The target is the bacteriophage T5 Orf172 DNA-binding domain-containing protein from Enterobacterales, or possibly one domain of it.

Target sequence: MLEAITPIYEGKAELINKQIAPIVDKFERGYLYVLRLTNGYTKIGISADPTLRLKSLKRGLRSTGVEFDKLWLSVSHINYKENEKEALSFLAEKKKDGEFFKVSFKEALSVVKDLSVKTSFSLEEVEEKEAQRAKFNNWLNDIHGLPRQQKN

Starting nanobody, numbered sequentially along the chain: QVQLQESGGGLVQAGGSLRLSCAASGGTLSYLSVGWFRQAPGKEREFVAASVAGSDKTYYADSVRGRFTISRDNAKNTVYLEMNSLKPEDTAVYYCAAQYGGIVVEYFQKYAQFWGQGTQVTVSS

This is the structural model for those sequences.
């Protein structure tokens, strides 16, 4: 089931290091973020651990004098990779430098605000995932001469 | 859709204890940060405690630190708020709230995705 995308944070980017619990989403989930720099460039990106991702980006910028300005961070959701691809497709024509686009924070937010999120798997999807895991384990057991698993 | 159901409220004397439960359905608790909020008559809703998804991190309002404990039982898909040394000032409707993934504590009330209906806690002198 798809829901409207909502944020868990919008504000000064520096505050994320002090206020967000450092959660690594271990359950096939991640976050979409919009990060504005002081030089007028903006990045749309994804991470399963946005705190670590932002620290890494800051290190990559240390010699440039460019700082973080504003951050918008989505709710944790399953289809974050697909949402990144869709958001970036709307920016394909914009001037860029690496992964950063010459667009305003407001324009970048308008790109992401209409996205949809999947926050849980359906019963059918869970059953399919369990069946695929069983098939893979049976294949592994077969090539190693071990007994097959039934499910799970 | 995730649904939250509180239980365990009631009338208790000052100095007493209660344990509130927040049972989740329609979603797996291990993916959810869950918090407790309370609203006393004539006051705004305020943060009480939170348990962060996939983490041992917990947060407490200063007014309840050391008296209240939040915990979770993922097998029962339930979060608990154990309230000890209760005071008349703790009288309120207690709500649980949830959000997928991590939280920014100061923004949790604003952005929480799911809310329960509330359970009344009354602490008599």
């Amino acid at each position: 089931m798809l829901e409207a995308i909502t944020p868990i944070y919008e504000g000064k980017a520096e505050l994320i290091n002090k206020q967000i619990a450092p959660i690594v989403d271990k359950f096939e989930r991640g976050y979409l973020y919009v990060l504005r720099l002081t030089n007028g460039y903006t990045k749309i990106g994804i991470s399963a651990d946005p705190t670590l991702r932002l620290k890494s980006l800051k290190r990559g910028l240390r010699s440039t004098g460019v700082e973080f300005d504003k951050l918008w961070l989505s709710v944790s959701h399953i289809n974050y990779k697909e949402n990144e691809k869709e958001a970036l497709s709307f920016l394909a024509e914009k001037k860029k430098d690496g992964e950063f686009f010459k667009v305003s924070f407001k324009e970048a937010l308008s790109v992401v605000k209409d996205l949809s999120v999947k926050t849980s798997f359906s019963l059918e999807e869970v059953e399919e995932k369990e069946a695929q895991r069983a098939k893979f384990n049976n294949w592994l057991n077969d090539i190693h001469g071990l007994p097959r698993q039934q499910k799970n | 859709q995730v649904q939250l159901q509180e239980s365990g409220g009631g009338l208790v004397q000052a100095g007493g204890s209660l344990r509130l439960s927040c049972a989740a359905s329609g979603g797996t608790l291990s993916y959810l940060s869950v918090g407790w909020f309370r609203q006393a008559p004539g006051k705004e809703r305020e943060f009480v405690a939170a348990s962060v998804a996939g983490s041992d991190k917990t947060y407490y309002a200063d007014s309840v630190r050391g008296r209240f404990t939040i915990s979770r039982d993922n097998a029962k898909n339930t979060v608990y708020l154990e309230m000890n040394s209760l005071k008349p000032e703790d009288t309120a409707v207690y709500y649980c709230a949830a959000q997928y993934g991590g939280i920014v504590v100061e923004y949790f009330q604003k952005y929480a995705q799911f809310w329960g209906q509330g359970t009344q806690v009354t602490v008599s002198s």

All structures and binding outcomes here are predictions from computed models, not measurements.

## Step 1: G102→L

Problem: What happens when the binder's CDR3 takes the change G102→L?

Solution: It is predicted to be strongly deleterious. G102 makes a backbone hydrogen bond to target Y31, and with leucine the binder finds no reliable pose. The loop probably lies too close to the target to fit a bulky side chain.

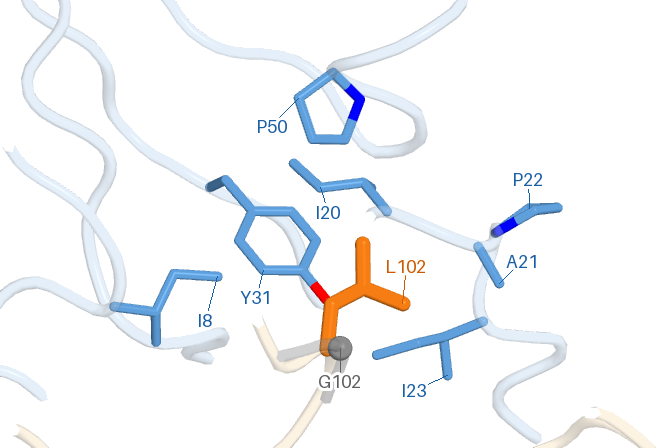
G102→L near target I8, I23 and Y31, with the old side chain gray, the new one orange and target residues blue. Each close-up shows one of several predicted models, with close polar atoms joined by dashes; only those that persist from model to model count as bonds in the text.

## Step 2: Y100→L and G101→D

Problem: How does CDR3 respond to Y100→L with G101→D?

Solution: The modelled interaction gets much weaker. Y100 rests against target R29 and T119, while G101 grazes target Y31 and S76. The variant cannot be placed with confidence, and either the lost ring or the added aspartate could be responsible.

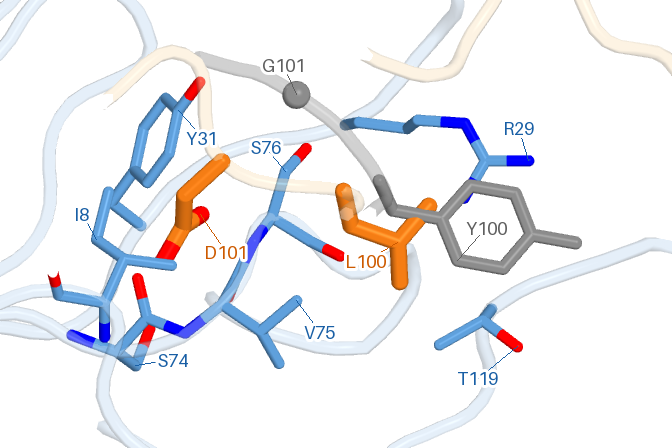
Y100→L and G101→D, overlaid on the earlier pose, near target R29, Y31 and T119.

## Step 3: Y107→I

Problem: What does Y107→I do further along CDR3?

Solution: The prediction is strongly deleterious. Y107 lies against target Y9, and no dependable pose remains without it. Isoleucine is shorter and branches near the backbone, so it may be unable to cover that ring.

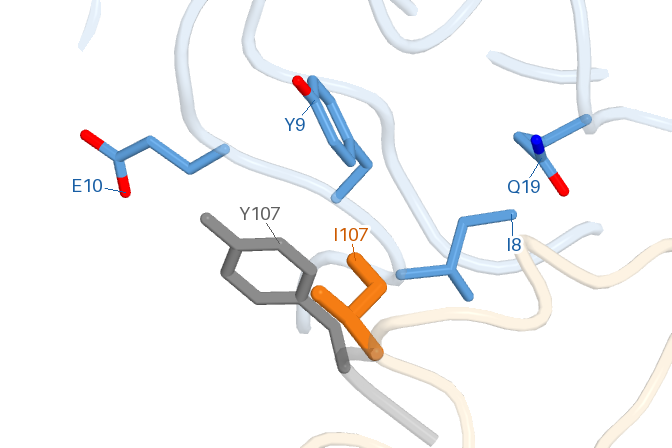
Y107→I near target Y9 and E10.

## Step 4: E106→D

Problem: Does E106→D, a shorter acid in CDR3, matter?

Solution: It is predicted to be neutral. Both residues only brush target Q19, so there seems little to gain or lose. The starting design remains the running best.

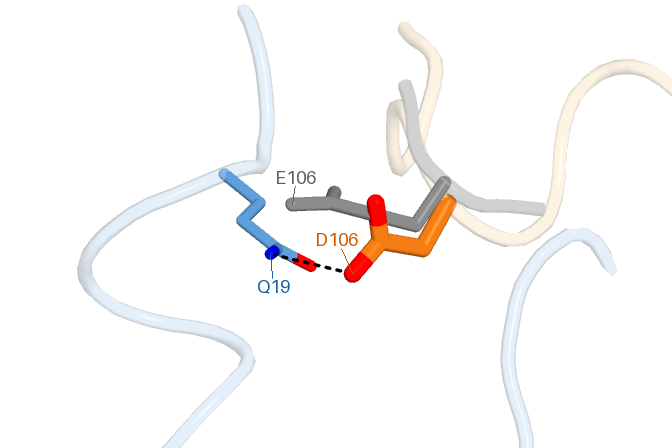
E106→D near target Q19.

## Step 5: V52→P, A53→G and G54→N

Problem: What comes of changing CDR2 with V52→P, A53→G and G54→N?

Solution: The modelled interaction stays about the same. Position 52 gives up its packing on target A21 and now skims I23, as position 53 does before and after. N54, unlike the glycine, packs against target V24 and hydrogen-bonds to its backbone, but binder Y31 loses contact with target R29. Gains and losses may cancel, and the changes are not kept.

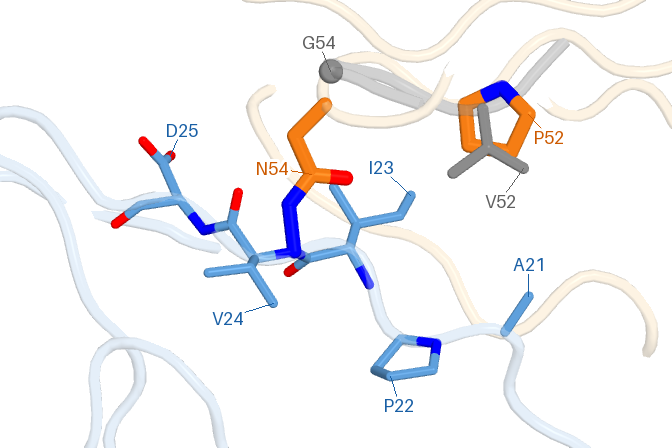
G54→N and V52→P near target A21, I23 and V24.

## Step 6: Y59→F and G101→N

Problem: How do Y59→F in CDR2 and G101→N in CDR3 fare together?

Solution: The pair is predicted to be highly deleterious. Y59 sits against target A21, but the variant has no trustworthy pose. Phenylalanine keeps the ring, which casts suspicion on the new side chain at 101 without proving it responsible.

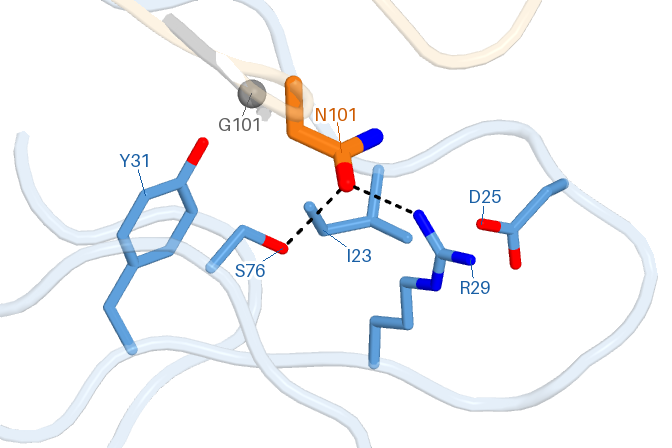
G101→N near target R29, Y31 and S76.

## Step 7: G101→S, V104→F and Y111→L

Problem: What follows from G101→S, V104→F and Y111→L, all in CDR3?

Solution: The modelled interaction becomes far weaker. V104 nestles among target Y9, Q19 and I20, and Y111 covers target P7 and I8. The variant's placement is uncertain. Crowding at 101 or 104, or the missing ring at 111, could each explain it.

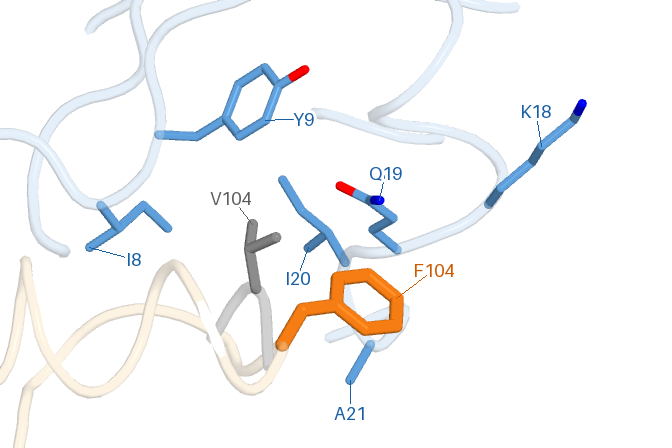
V104→F, overlaid on the earlier pose, near target Y9, Q19 and I20.

## Step 8: G101→T and Y111→F

Problem: What about G101→T with Y111→F in the same loop?

Solution: These are predicted to be strongly deleterious. No convincing pose emerges, although position 111 keeps a ring that could cover target P7 and I8. Threonine at 101 is a plausible cause, but the lost hydroxyl at 111 cannot be excluded.

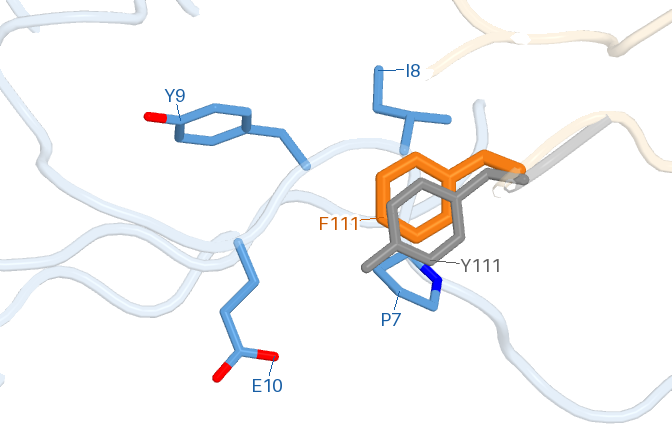
Y111→F, overlaid on the earlier pose, near target P7 and I8.

## Step 9: S55→L and Y107→Q

Problem: What is the effect of S55→L in CDR2 with Y107→Q in CDR3?

Solution: The modelled interaction gets stronger, and this becomes the running best. S55 has no lasting contact, whereas leucine reaches the nonpolar ring of target P22. Q107 keeps the packing on target Y9 and adds a hydrogen bond to the backbone of E10. Glutamine may supply reach that isoleucine lacks, though neither change can be credited alone.

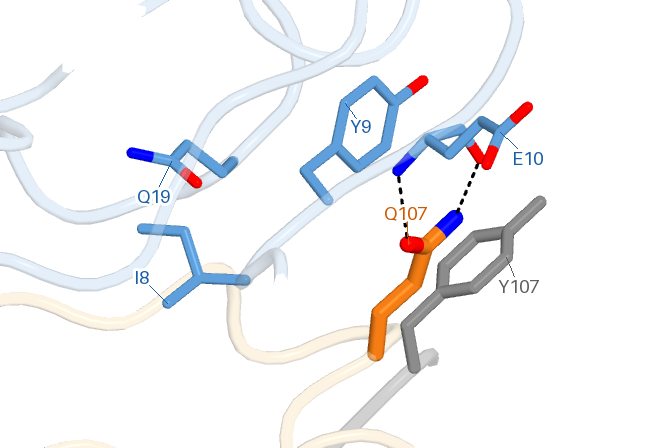
Y107→Q near target Y9 and E10.

## Step 10: Y111→K

Problem: With L55 and Q107 in place, how does Y111→K fare in CDR3?

Solution: It is predicted to be severely deleterious. Y111 now spans target P7, I8 and Y9, and lysine leaves the binder without a credible pose. A thin, charged chain is probably a poor cover for this largely nonpolar patch.

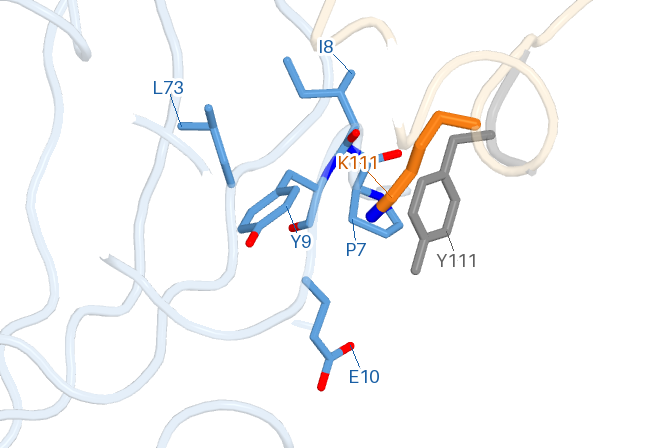
Y111→K, overlaid on the earlier pose, near target P7, I8 and Y9.

## Step 11: Y100→K

Problem: What does lysine do elsewhere in CDR3, as Y100→K?

Solution: This change is predicted to be beneficial and joins the running best. Tyrosine packs against target R29 and T119. Lysine gives up R29 but stays against T119, hydrogen-bonds to it and forms a salt bridge with target E3. These polar partners likely explain why a charge suits this site.

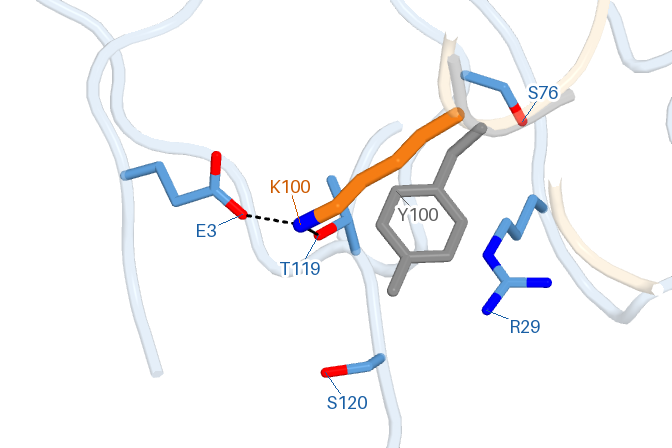
Y100→K near target E3, R29 and T119.

## Step 12: L32→F, Y59→M and K100→T

Problem: How do L32→F in CDR1, Y59→M in CDR2 and K100→T in CDR3 combine?

Solution: The modelled interaction strengthens, and all three are carried forward. Position 32 has no steady target contact with either residue. M59 packs against target A21, which Y59 no longer holds by this stage. T100 gives up the salt bridge to target E3 and the hydrogen bond to T119, but still packs on T119 and hydrogen-bonds to R29.

Elsewhere, binder Y31 and I103 gain backbone hydrogen bonds to target R29 and Q19 respectively, and binder L55 reaches target K26. The loops may be settling more closely, but no single change can take the credit.

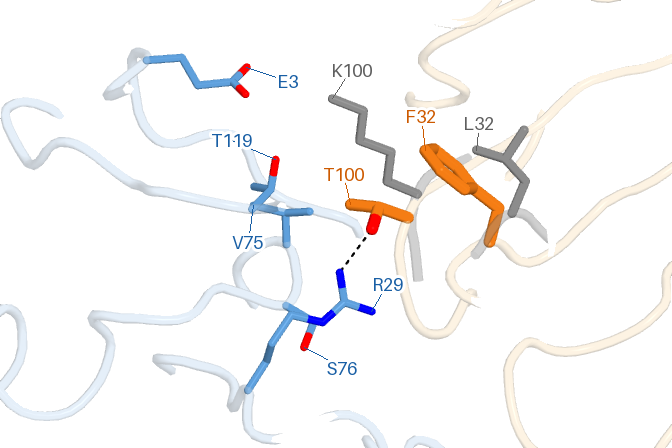
K100→T and L32→F, with target E3, R29 and T119.

## Step 13: L55→F and Y111→R

Problem: What results from L55→F in CDR2 with Y111→R in CDR3?

Solution: The prediction is deleterious. L55 touches target P22, V24 and K26, and phenylalanine loses P22. R111 keeps target P7 and I8 but loses Y9. Binder I103 also loses its hydrogen bond to target Q19. Both patches appear less well covered, so either change may contribute.

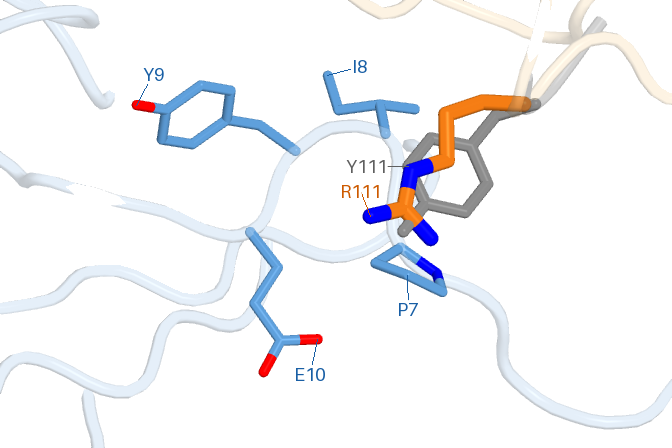
Y111→R near target P7, I8 and Y9.

## Step 14: L55→E

Problem: How does CDR2 respond to an acid, with L55→E?

Solution: The modelled interaction gets weaker. Glutamate keeps target P22 but loses V24 and K26, forming no salt bridge with that lysine. Binder E106 gains a hydrogen bond to target Q19 while binder I103 loses its own. The site seems to favor nonpolar packing over charge pairing.

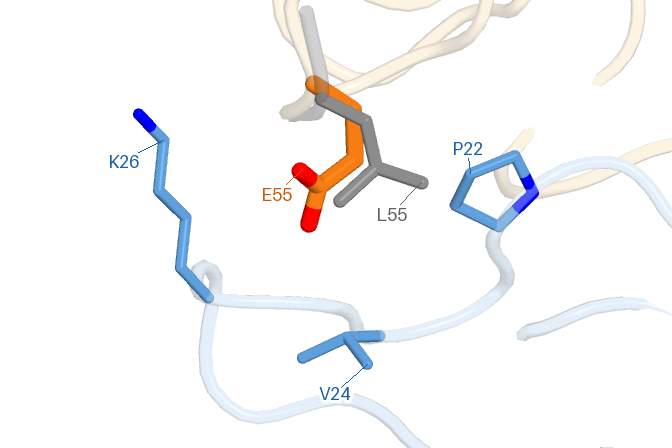
L55→E near target P22, V24 and K26.

## Step 15: G54→S

Problem: What does G54→S do one position earlier in CDR2?

Solution: It is predicted to be deleterious. The glycine grazes target K26 and F27, while serine grazes I23 instead. Binder L55 loses target P22 and K26, and binder M59 loses A21, suggesting that the loop shifts. The contacts do not explain why asparagine is tolerated here in step 5, where its neighbors differ.

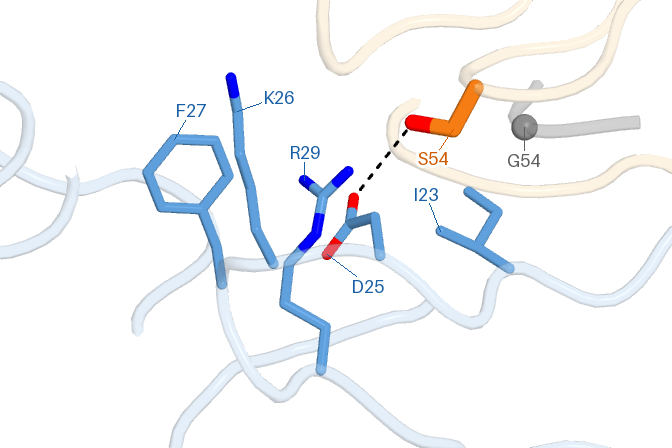
G54→S near target I23, K26 and F27.

## Step 16: G101→A

Problem: What does a single methyl group do in CDR3, with G101→A?

Solution: The modelled interaction gets much weaker. Alanine still skims target Y31 and S76, but no longer R29. Binder Y31 gains packing on target F121 and V126, yet the hydrogen bonds from binder T100 to target R29 and binder I103 to target Q19 disappear. The loop probably needs glycine's small size or backbone freedom, which would also fit the outcomes of steps 2, 6, 7 and 8.

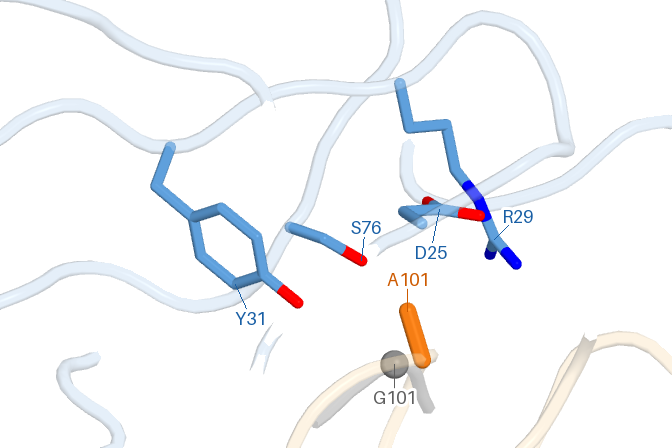
G101→A near target R29, Y31 and S76.

## What the target wants

The best design overall comes from step 12. It carries L32→F, S55→L, Y59→M, Y100→T and Y107→Q, and is predicted to bind far better than the start, with a confidently modelled interface.

Final sequence: QVQLQESGGGLVQAGGSLRLSCAASGGTLSYFSVGWFRQAPGKEREFVAASVAGLDKTMYADSVRGRFTISRDNAKNTVYLEMNSLKPEDTAVYYCAAQTGGIVVEQFQKYAQFWGQGTQVTVSS

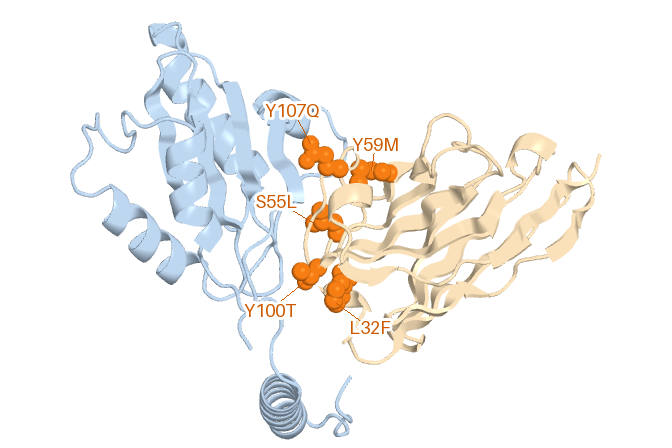
The final complex, with the target pale blue, the binder pale orange and side chains that differ from the start as orange spheres.

The predictions favor a binder that relies mainly on CDR3. Glycines belong at 101 and 102, where the loop runs past target Y31, and binder I103 and V105 make backbone hydrogen bonds to target Q19. Binder V104 provides compact nonpolar packing on target Y9, I16 and I23, while binder Q99 rests on target I8.

Tyrosine is favored at binder 111, over target P7, I8 and Y9, and glutamine at 107 combines packing on Y9 with a hydrogen bond to the E10 backbone. Binder position 100 suits a hydrogen-bonding side chain, such as threonine or lysine, beside target T119.

Outside CDR3, the models favor nonpolar packing: binder L55 on target P22, V24 and K26, binder M59 on target A21, and binder Y31 on target F27. They argue against replacing either of the binder's glycines at 101 and 102, and against isoleucine at 107, lysine at 111, glutamate at 55 and serine at 54.